# Fitting an antibody to the helices of a rubrerythrin domain

The surface that our antibody covered was mostly helical, with glutamates, lysines and arginines scattered around small hydrophobic patches. It belonged to a rubrerythrin diiron-binding domain-containing protein from Clostridium.

The target sequence: MDNLKAEVRKSFRTEMFAFGLYTVLGKQYKNFKPNFGEHLQEAGKQEHMHGRIFKHFYQKQYNIELKEEKVCIAVGKCVGHMLRPMPLNKKLKMISDNEAKVSVEIEKKIAEGGNKDYIKALKRILPDEIAHSKIYSEAFEAK

The starting antibody Fv: VH: QVQLVQSGAEVKKPGESVKVSCKASGYTFTDYLMHWVRQAPGQGLEWMGWIYAKSGYTQYNEKFKGRVTITADKSTSTAYMELSSLRSEDTAVYYCARYGLGLLYWGQGTTVTVSS VL: DIQMTQSPSSLSASVGDRVTITCKASQNIYGALAWYQQKPGKAPKLLISSADTLQSGVPSRFSGSGSGTDFTLTISSLQPEDFATYFCQQSADLPYTFGQGTKVEIK

Folding the sequences together gives this model.
Amino acid sequence: MDNLKAEVRKSFRTEMFAFGLYTVLGKQYKNFKPNFGEHLQEAGKQEHMHGRIFKHFYQKQYNIELKEEKVCIAVGKCVGHMLRPMPLNKKLKMISDNEAKVSVEIEKKIAEGGNKDYIKALKRILPDEIAHSKIYSEAFEAK
Amino acid sequence: QVQLVQSGAEVKKPGESVKVSCKASGYTFTDYLMHWVRQAPGQGLEWMGWIYAKSGYTQYNEKFKGRVTITADKSTSTAYMELSSLRSEDTAVYYCARYGLGLLYWGQGTTVTVSS
Amino acid sequence: DIQMTQSPSSLSASVGDRVTITCKASQNIYGALAWYQQKPGKAPKLLISSADTLQSGVPSRFSGSGSGTDFTLTISSLQPEDFATYFCQQSADLPYTFGQGTKVEIK
């Protein structure tokens, strides 16, 4: 049983969802602080690239096309709109905490080893996820 | 303010090693990756690797295969890059840089000259 | 490794000119491209990340565009302080790689 196949597909979906979410939040909070909206949208572009890295790996490794990119992005955008009533500090903390958990999961997968191309992809993605985990503290706790 | 202060210039002979330091201040050192990049005289930039000081994880450019070691001392907020078996083509300015979301801070650079 | 090719390798321009520098990747880098400015004896300065995101404190006359393999840095009205060497850098795949640079000189 190739559990990696399912894991990569889930990672692809999660990243595309995150792109949609960050895109909406970046627009909603354009004026919160100078460049804040742009930085959220940049985080979203990084998640989009991560999703495409996982998509490329999946399609090359398994010779199967992943077609659900647009749907996952749309779901992320929908969630971003549904979260509008939540205060920014609360939703940003939730997002940053989730990104921190994701980075820990990536570190564990790298340490476990396995498929070399997949591990290389994880090592490329890890720096960005660590940076995303600091968005809340930079917005609300940085001097 | 974020600051990265590097150690001073070095003159080395082929076959020796060099260890460049990069002391970080103005942020939580363990929260961000530190990258090392070099630039030979009159040439472009070359990425050498990174370290995540929190975990000790590193990633290296395979070009340097076994010659580069990047380390970090959390207690002094200092990253180190050591390059061994030096060659004349290793003559360059070596930079540390903190990678982050939309922000990148560079050290002042450390000139390493390798000559016989 | 992903090869990054900049053009032109150098150009001469006058204050007020519109300057365009291109960067081509040997394979799809999506939008994972940064532009740096470097003056002699100084560390590079990040101008633009993710192809088109202008960094804080960088003048609005700088802009970036592109996706996939073809990218452009534009300076809409060249100023005296803009005479420098410009580098692109991809971060889509390891190792990260830089273009060889474009030197912008005073005419």

All structures and binding outcomes here came from computation, not measurement. Numbering runs sequentially along each chain. Antibody residues are marked heavy or light, and unmarked residues are the target's.

## Light Q55L

We began with light Q55L, replacing a CDR-L2 glutamine that grazed E42. By the model, this candidate was less likely to bind, and it was dropped. Leucine found no steady contact, and light S50 stopped packing against E42. A polar residue may have suited this loop better.

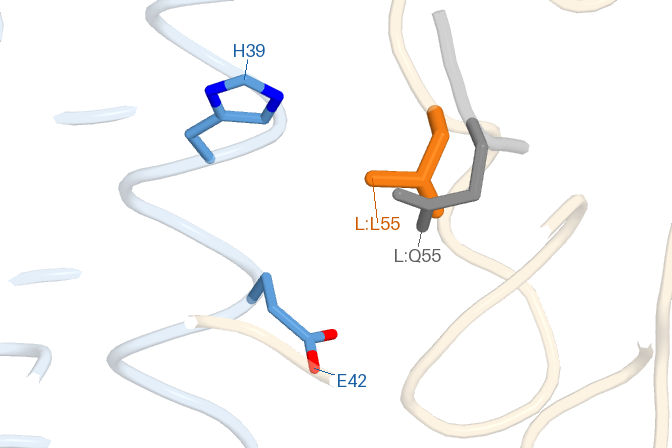
Light Q55L with H39 and E42, showing the old side chain in gray, the new in orange and target residues in blue. Only one of the repeated predictions is pictured each time, with dashes for its possible hydrogen bonds; the description keeps to bonds found in a majority of the models.

## Heavy Y57I

In CDR-H2, heavy Y57I replaced a tyrosine that brushed L126. The model rated the candidate more likely to bind, and it became the working design. Isoleucine settled against E107 and I110, while heavy W50, heavy T58 and heavy Q59 gained contacts with K123. The smaller aliphatic side chain probably let the loop sit more snugly.

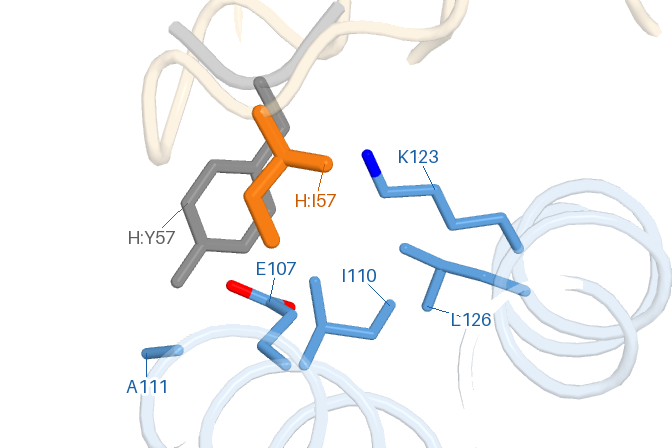
Heavy Y57I with E107, I110, K123 and L126.

## Heavy Y52D and heavy I57P

Heavy Y52D removed a ring lying against E107 and I130, and heavy I57P replaced the isoleucine touching E107 and I110. Binding became far less likely by the model, so neither stayed. Aspartate put a negative charge beside E107, and proline made no steady contact. Repulsion and lost packing could both have contributed.

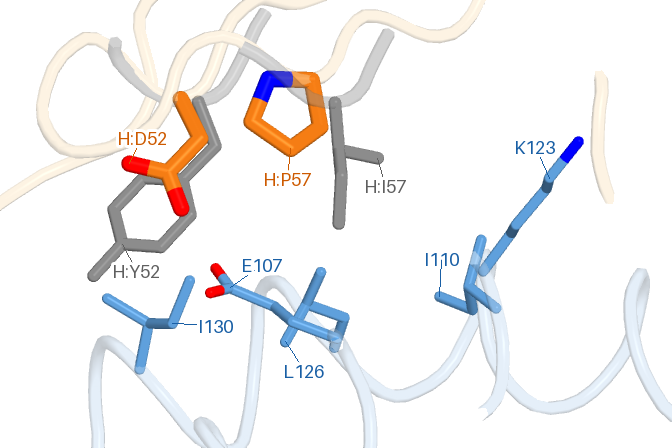
Heavy Y52D and heavy I57P with E107, I110 and I130.

## Light S49A and light D93M

Light S49A removed a framework hydroxyl bonded to E42, while light D93M replaced a CDR-L3 aspartate then skimming K120 and R124. The pair was predicted less likely to bind and was set aside. Alanine could not keep the hydrogen bond, and methionine hardly reached R124, apparently offering little in return.

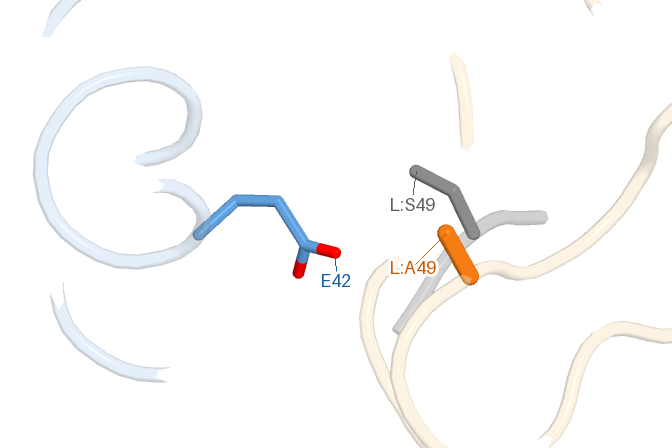
Light S49A with E42.

## Light S50P

Next door, light S50P replaced a serine that hydrogen-bonded to E42 and, through its backbone, to K45. The model judged binding less likely, and serine stayed. Proline touched both residues but made neither bond, and light S49 also lost its bond to E42. Packing seemed a poor replacement for this polar network.

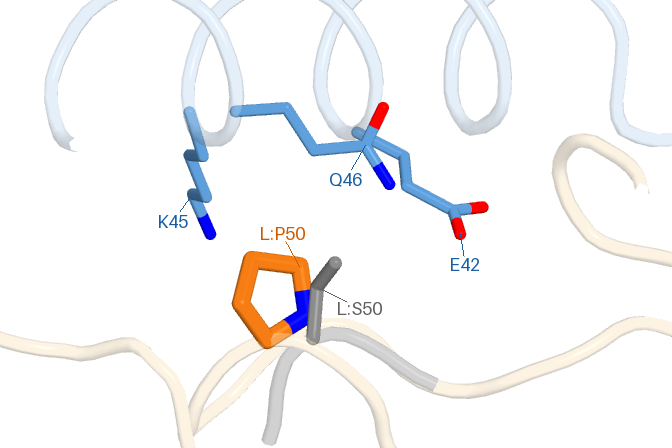
Light S50P with E42, K45 and Q46.

## Heavy L33I and heavy S55F

Heavy L33I reshaped a CDR-H1 side chain resting on P127 and I130, and heavy S55F replaced a CDR-H2 serine hydrogen-bonded to E107. This candidate came out less likely to bind in the model and was discarded. Isoleucine kept both contacts, whereas phenylalanine merely leaned on E107. The lost bond was a plausible cause, though it was not isolated.

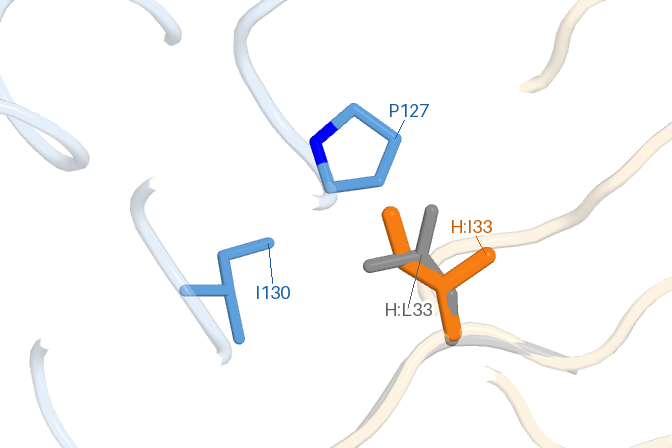
Heavy L33I with P127 and I130.

## Heavy L33A and heavy I57K

Heavy L33A shortened the leucine over P127 and I130, while heavy I57K put a charge where isoleucine met E107 and I110. By the model, the result was far less likely to bind, and it was rejected. The antibody could not be placed reliably, leaving no contacts to explain why.

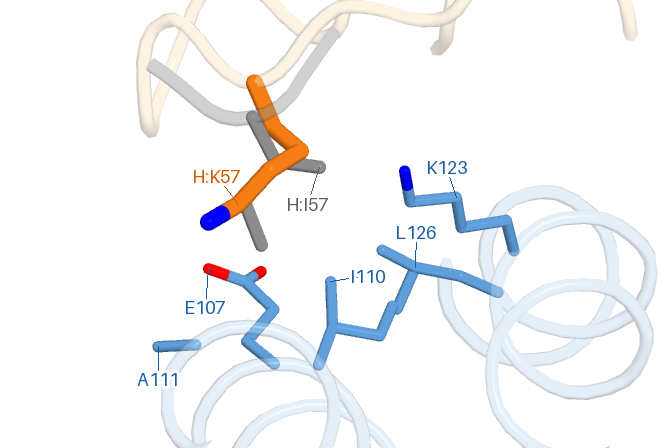
Heavy I57K with E107, I110, K123 and L126.

## Heavy I57L and light L94D

Heavy I57L changed the branching against E107 and I110. Light L94D replaced a CDR-L3 leucine that lay along K120, K123 and R124, its backbone bonded to K120. Predicted binding was about as likely as before, so the working design stood. The new leucine retained I110, and aspartate formed a salt bridge with K120, perhaps offsetting lost packing.

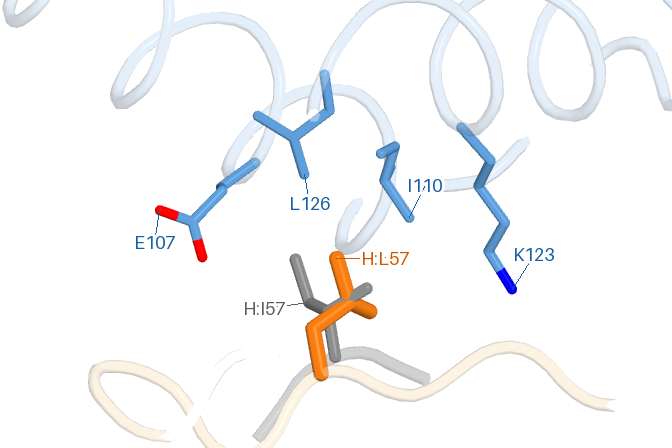
Heavy I57L with E107, I110, K123 and L126.

## Heavy S55L and light S91G

Heavy S55L replaced the serine bonded to E107, and light S91G replaced a CDR-L3 serine whose backbone bonded to R124. Together they made binding less likely by the model, and both were dropped. Glycine preserved its backbone bond, but leucine only packed against E107. Either the missing hydroxyl there or glycine's flexibility might have been responsible.

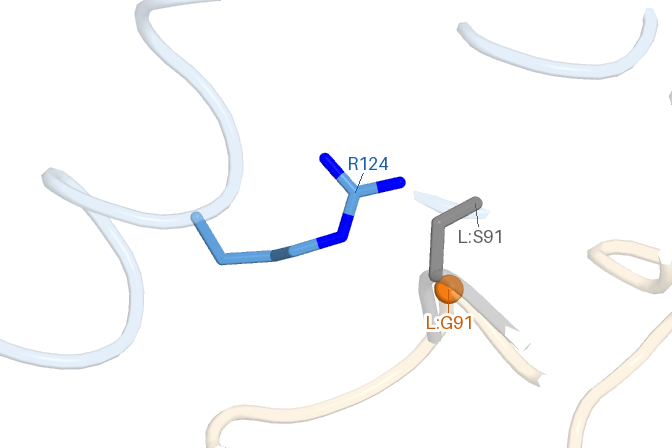
Light S91G with R124.

## Light T53R and light L94Y

Light T53R replaced a CDR-L2 threonine resting on E42, and light L94Y replaced the leucine along K120, K123 and R124. The model found this candidate more likely to bind, and both substitutions entered the working design. Arginine stretched across N35, E38 and H39 and formed a salt bridge with E42. Tyrosine lay against K123 and R124, hydrogen-bonding to the K123 backbone. Each added a polar interaction, so either could have helped.

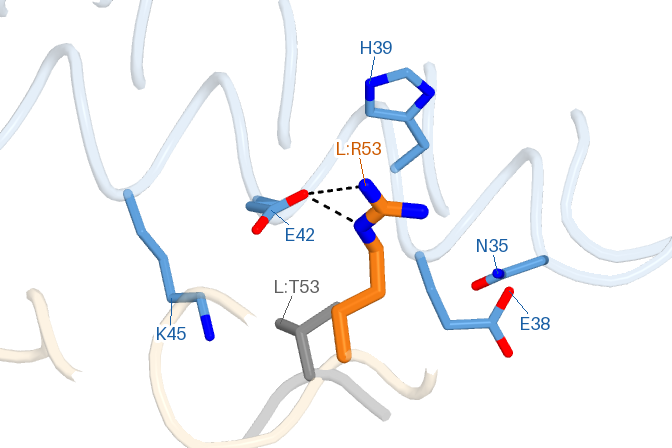
Light T53R with N35, E38, H39 and E42.

## Heavy Y99S and light Y94E

Heavy Y99S removed a CDR-H3 tyrosine that covered P127 and bonded to D128, and light Y94E removed the tyrosine on K123 and R124. The computed likelihood of binding fell, so both tyrosines stayed. Serine scarcely reached P127, and glutamate shifted to K120. Losing either ring's contacts could have explained the decline.

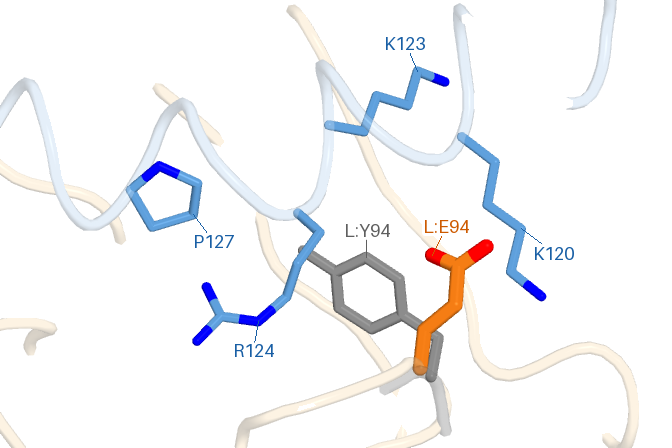
Light Y94E with K120, K123 and R124.

## Heavy S55K and light Y30R

Heavy S55K replaced a serine by then just grazing E107, while light Y30R replaced a CDR-L1 tyrosine against M49 and R52. The pair was far less likely to bind by the model and went no further. Lysine touched E107, but heavy K54 lost its salt bridge there. Arginine kept M49 but brought positive charge close to R52, probably causing repulsion.

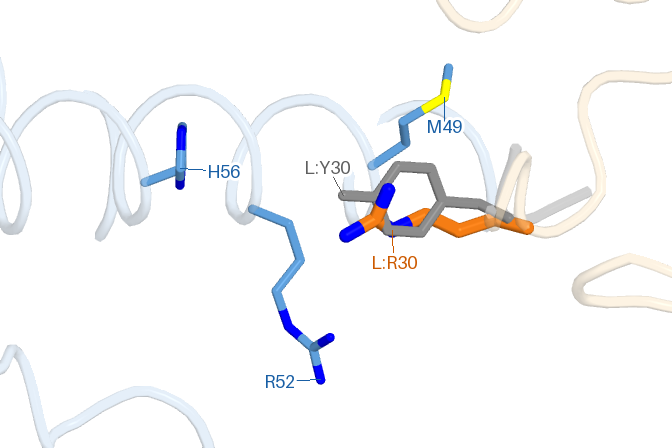
Light Y30R with M49, R52 and H56.

## Heavy I57L

Heavy I57L then returned alone, at the isoleucine touching E107 and I110. The model saw essentially no change in the likelihood of binding, and isoleucine remained. Leucine kept only I110, suggesting that aliphatic contact there mattered more than exact branching.

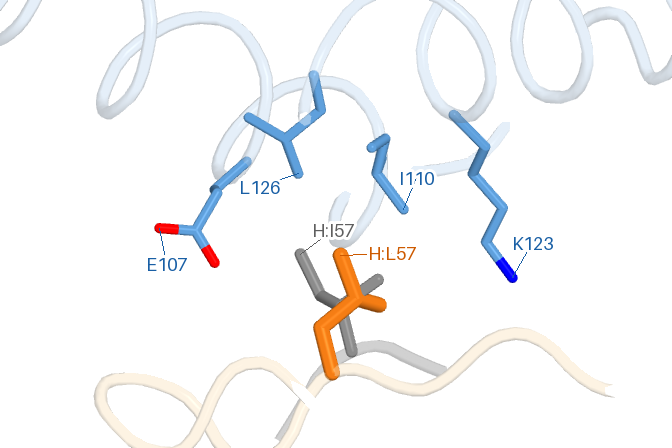
Heavy I57L with E107, I110, K123 and L126.

## Heavy L103R and light G31S

Heavy L103R in CDR-H3 and light G31S in CDR-L1 both changed residues without steady target contacts. Binding became more likely by the model, and both were carried forward. Serine now met K45, while arginine still made no steady contact. Elsewhere, heavy L101 reached E138 and light R53 bonded to N35, although heavy Y99 let go of P127 and D128. These mixed shifts gave no clear explanation.

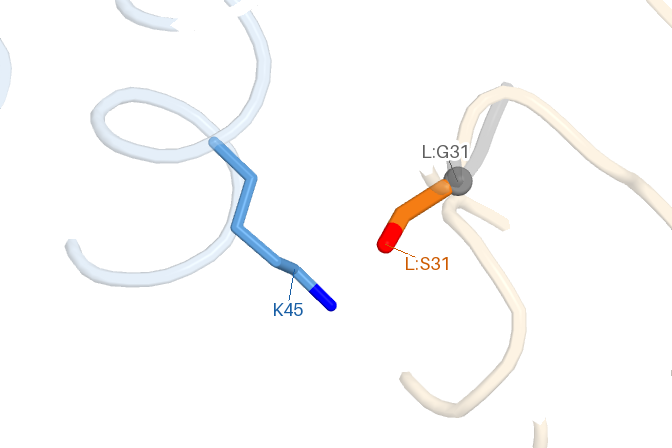
Light G31S with K45.

## Light Y96N

Light Y96N replaced a CDR-L3 tyrosine lightly touching R124. The candidate was predicted about equally likely to bind and was not adopted. Asparagine had no steady partner, while the light A92 backbone gained a bond to R124. The ring apparently contributed little in this setting.

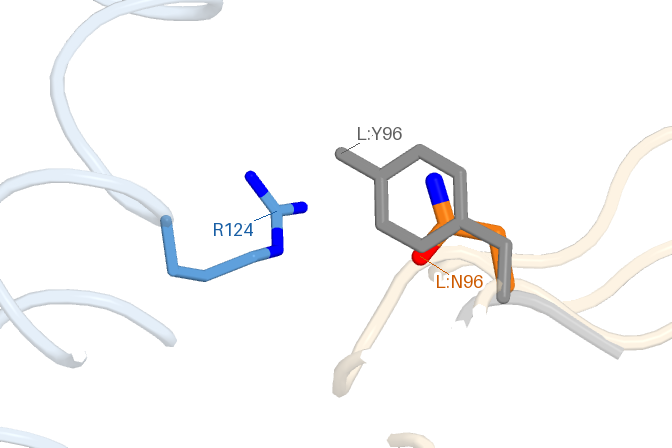
Light Y96N with R124.

## Heavy Y57I and L103R with light G31S, T53R and L94Y

The best design carried these five substitutions and was, by the model, far more likely to bind than the start, with a confidently predicted interface.

Its sequence: VH: QVQLVQSGAEVKKPGESVKVSCKASGYTFTDYLMHWVRQAPGQGLEWMGWIYAKSGITQYNEKFKGRVTITADKSTSTAYMELSSLRSEDTAVYYCARYGLGRLYWGQGTTVTVSS VL: DIQMTQSPSSLSASVGDRVTITCKASQNIYSALAWYQQKPGKAPKLLISSADRLQSGVPSRFSGSGSGTDFTLTISSLQPEDFATYFCQQSADYPYTFGQGTKVEIK

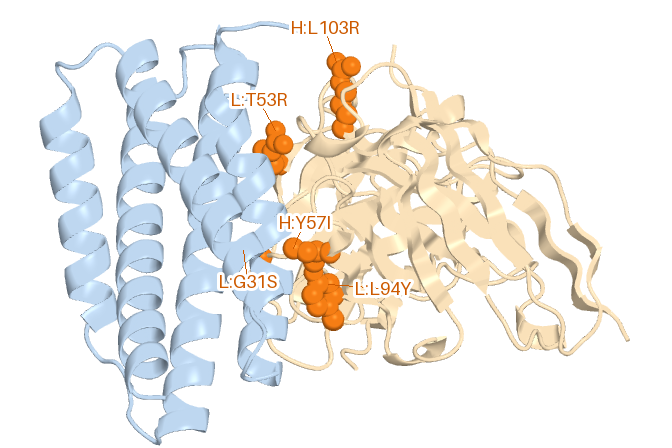
The final complex, with the target pale blue, the antibody pale orange and the substituted side chains as orange spheres.

So what did this target want? On the heavy chain, the predictions favored isoleucine or leucine at position 57 against I110, with heavy Y52 on E107 and I130, and heavy L33 and heavy W50 over P127. They favored keeping heavy S55 small, although larger residues were only tried alongside other substitutions.

On the light chain, they favored hydrogen-bonding serines at positions 49 and 50 facing E42, and tyrosine at 30 over M49 and R52. Light R53 at the acidic patch and light Y94 along K123 and R124 were favored as a pair, as were light S31 and heavy R103.

The predictions argued against candidates that placed like charges beside E107 or R52, put proline into the contacting CDR2 loops, or traded hydrogen bonds to the target's glutamates for nonpolar contact.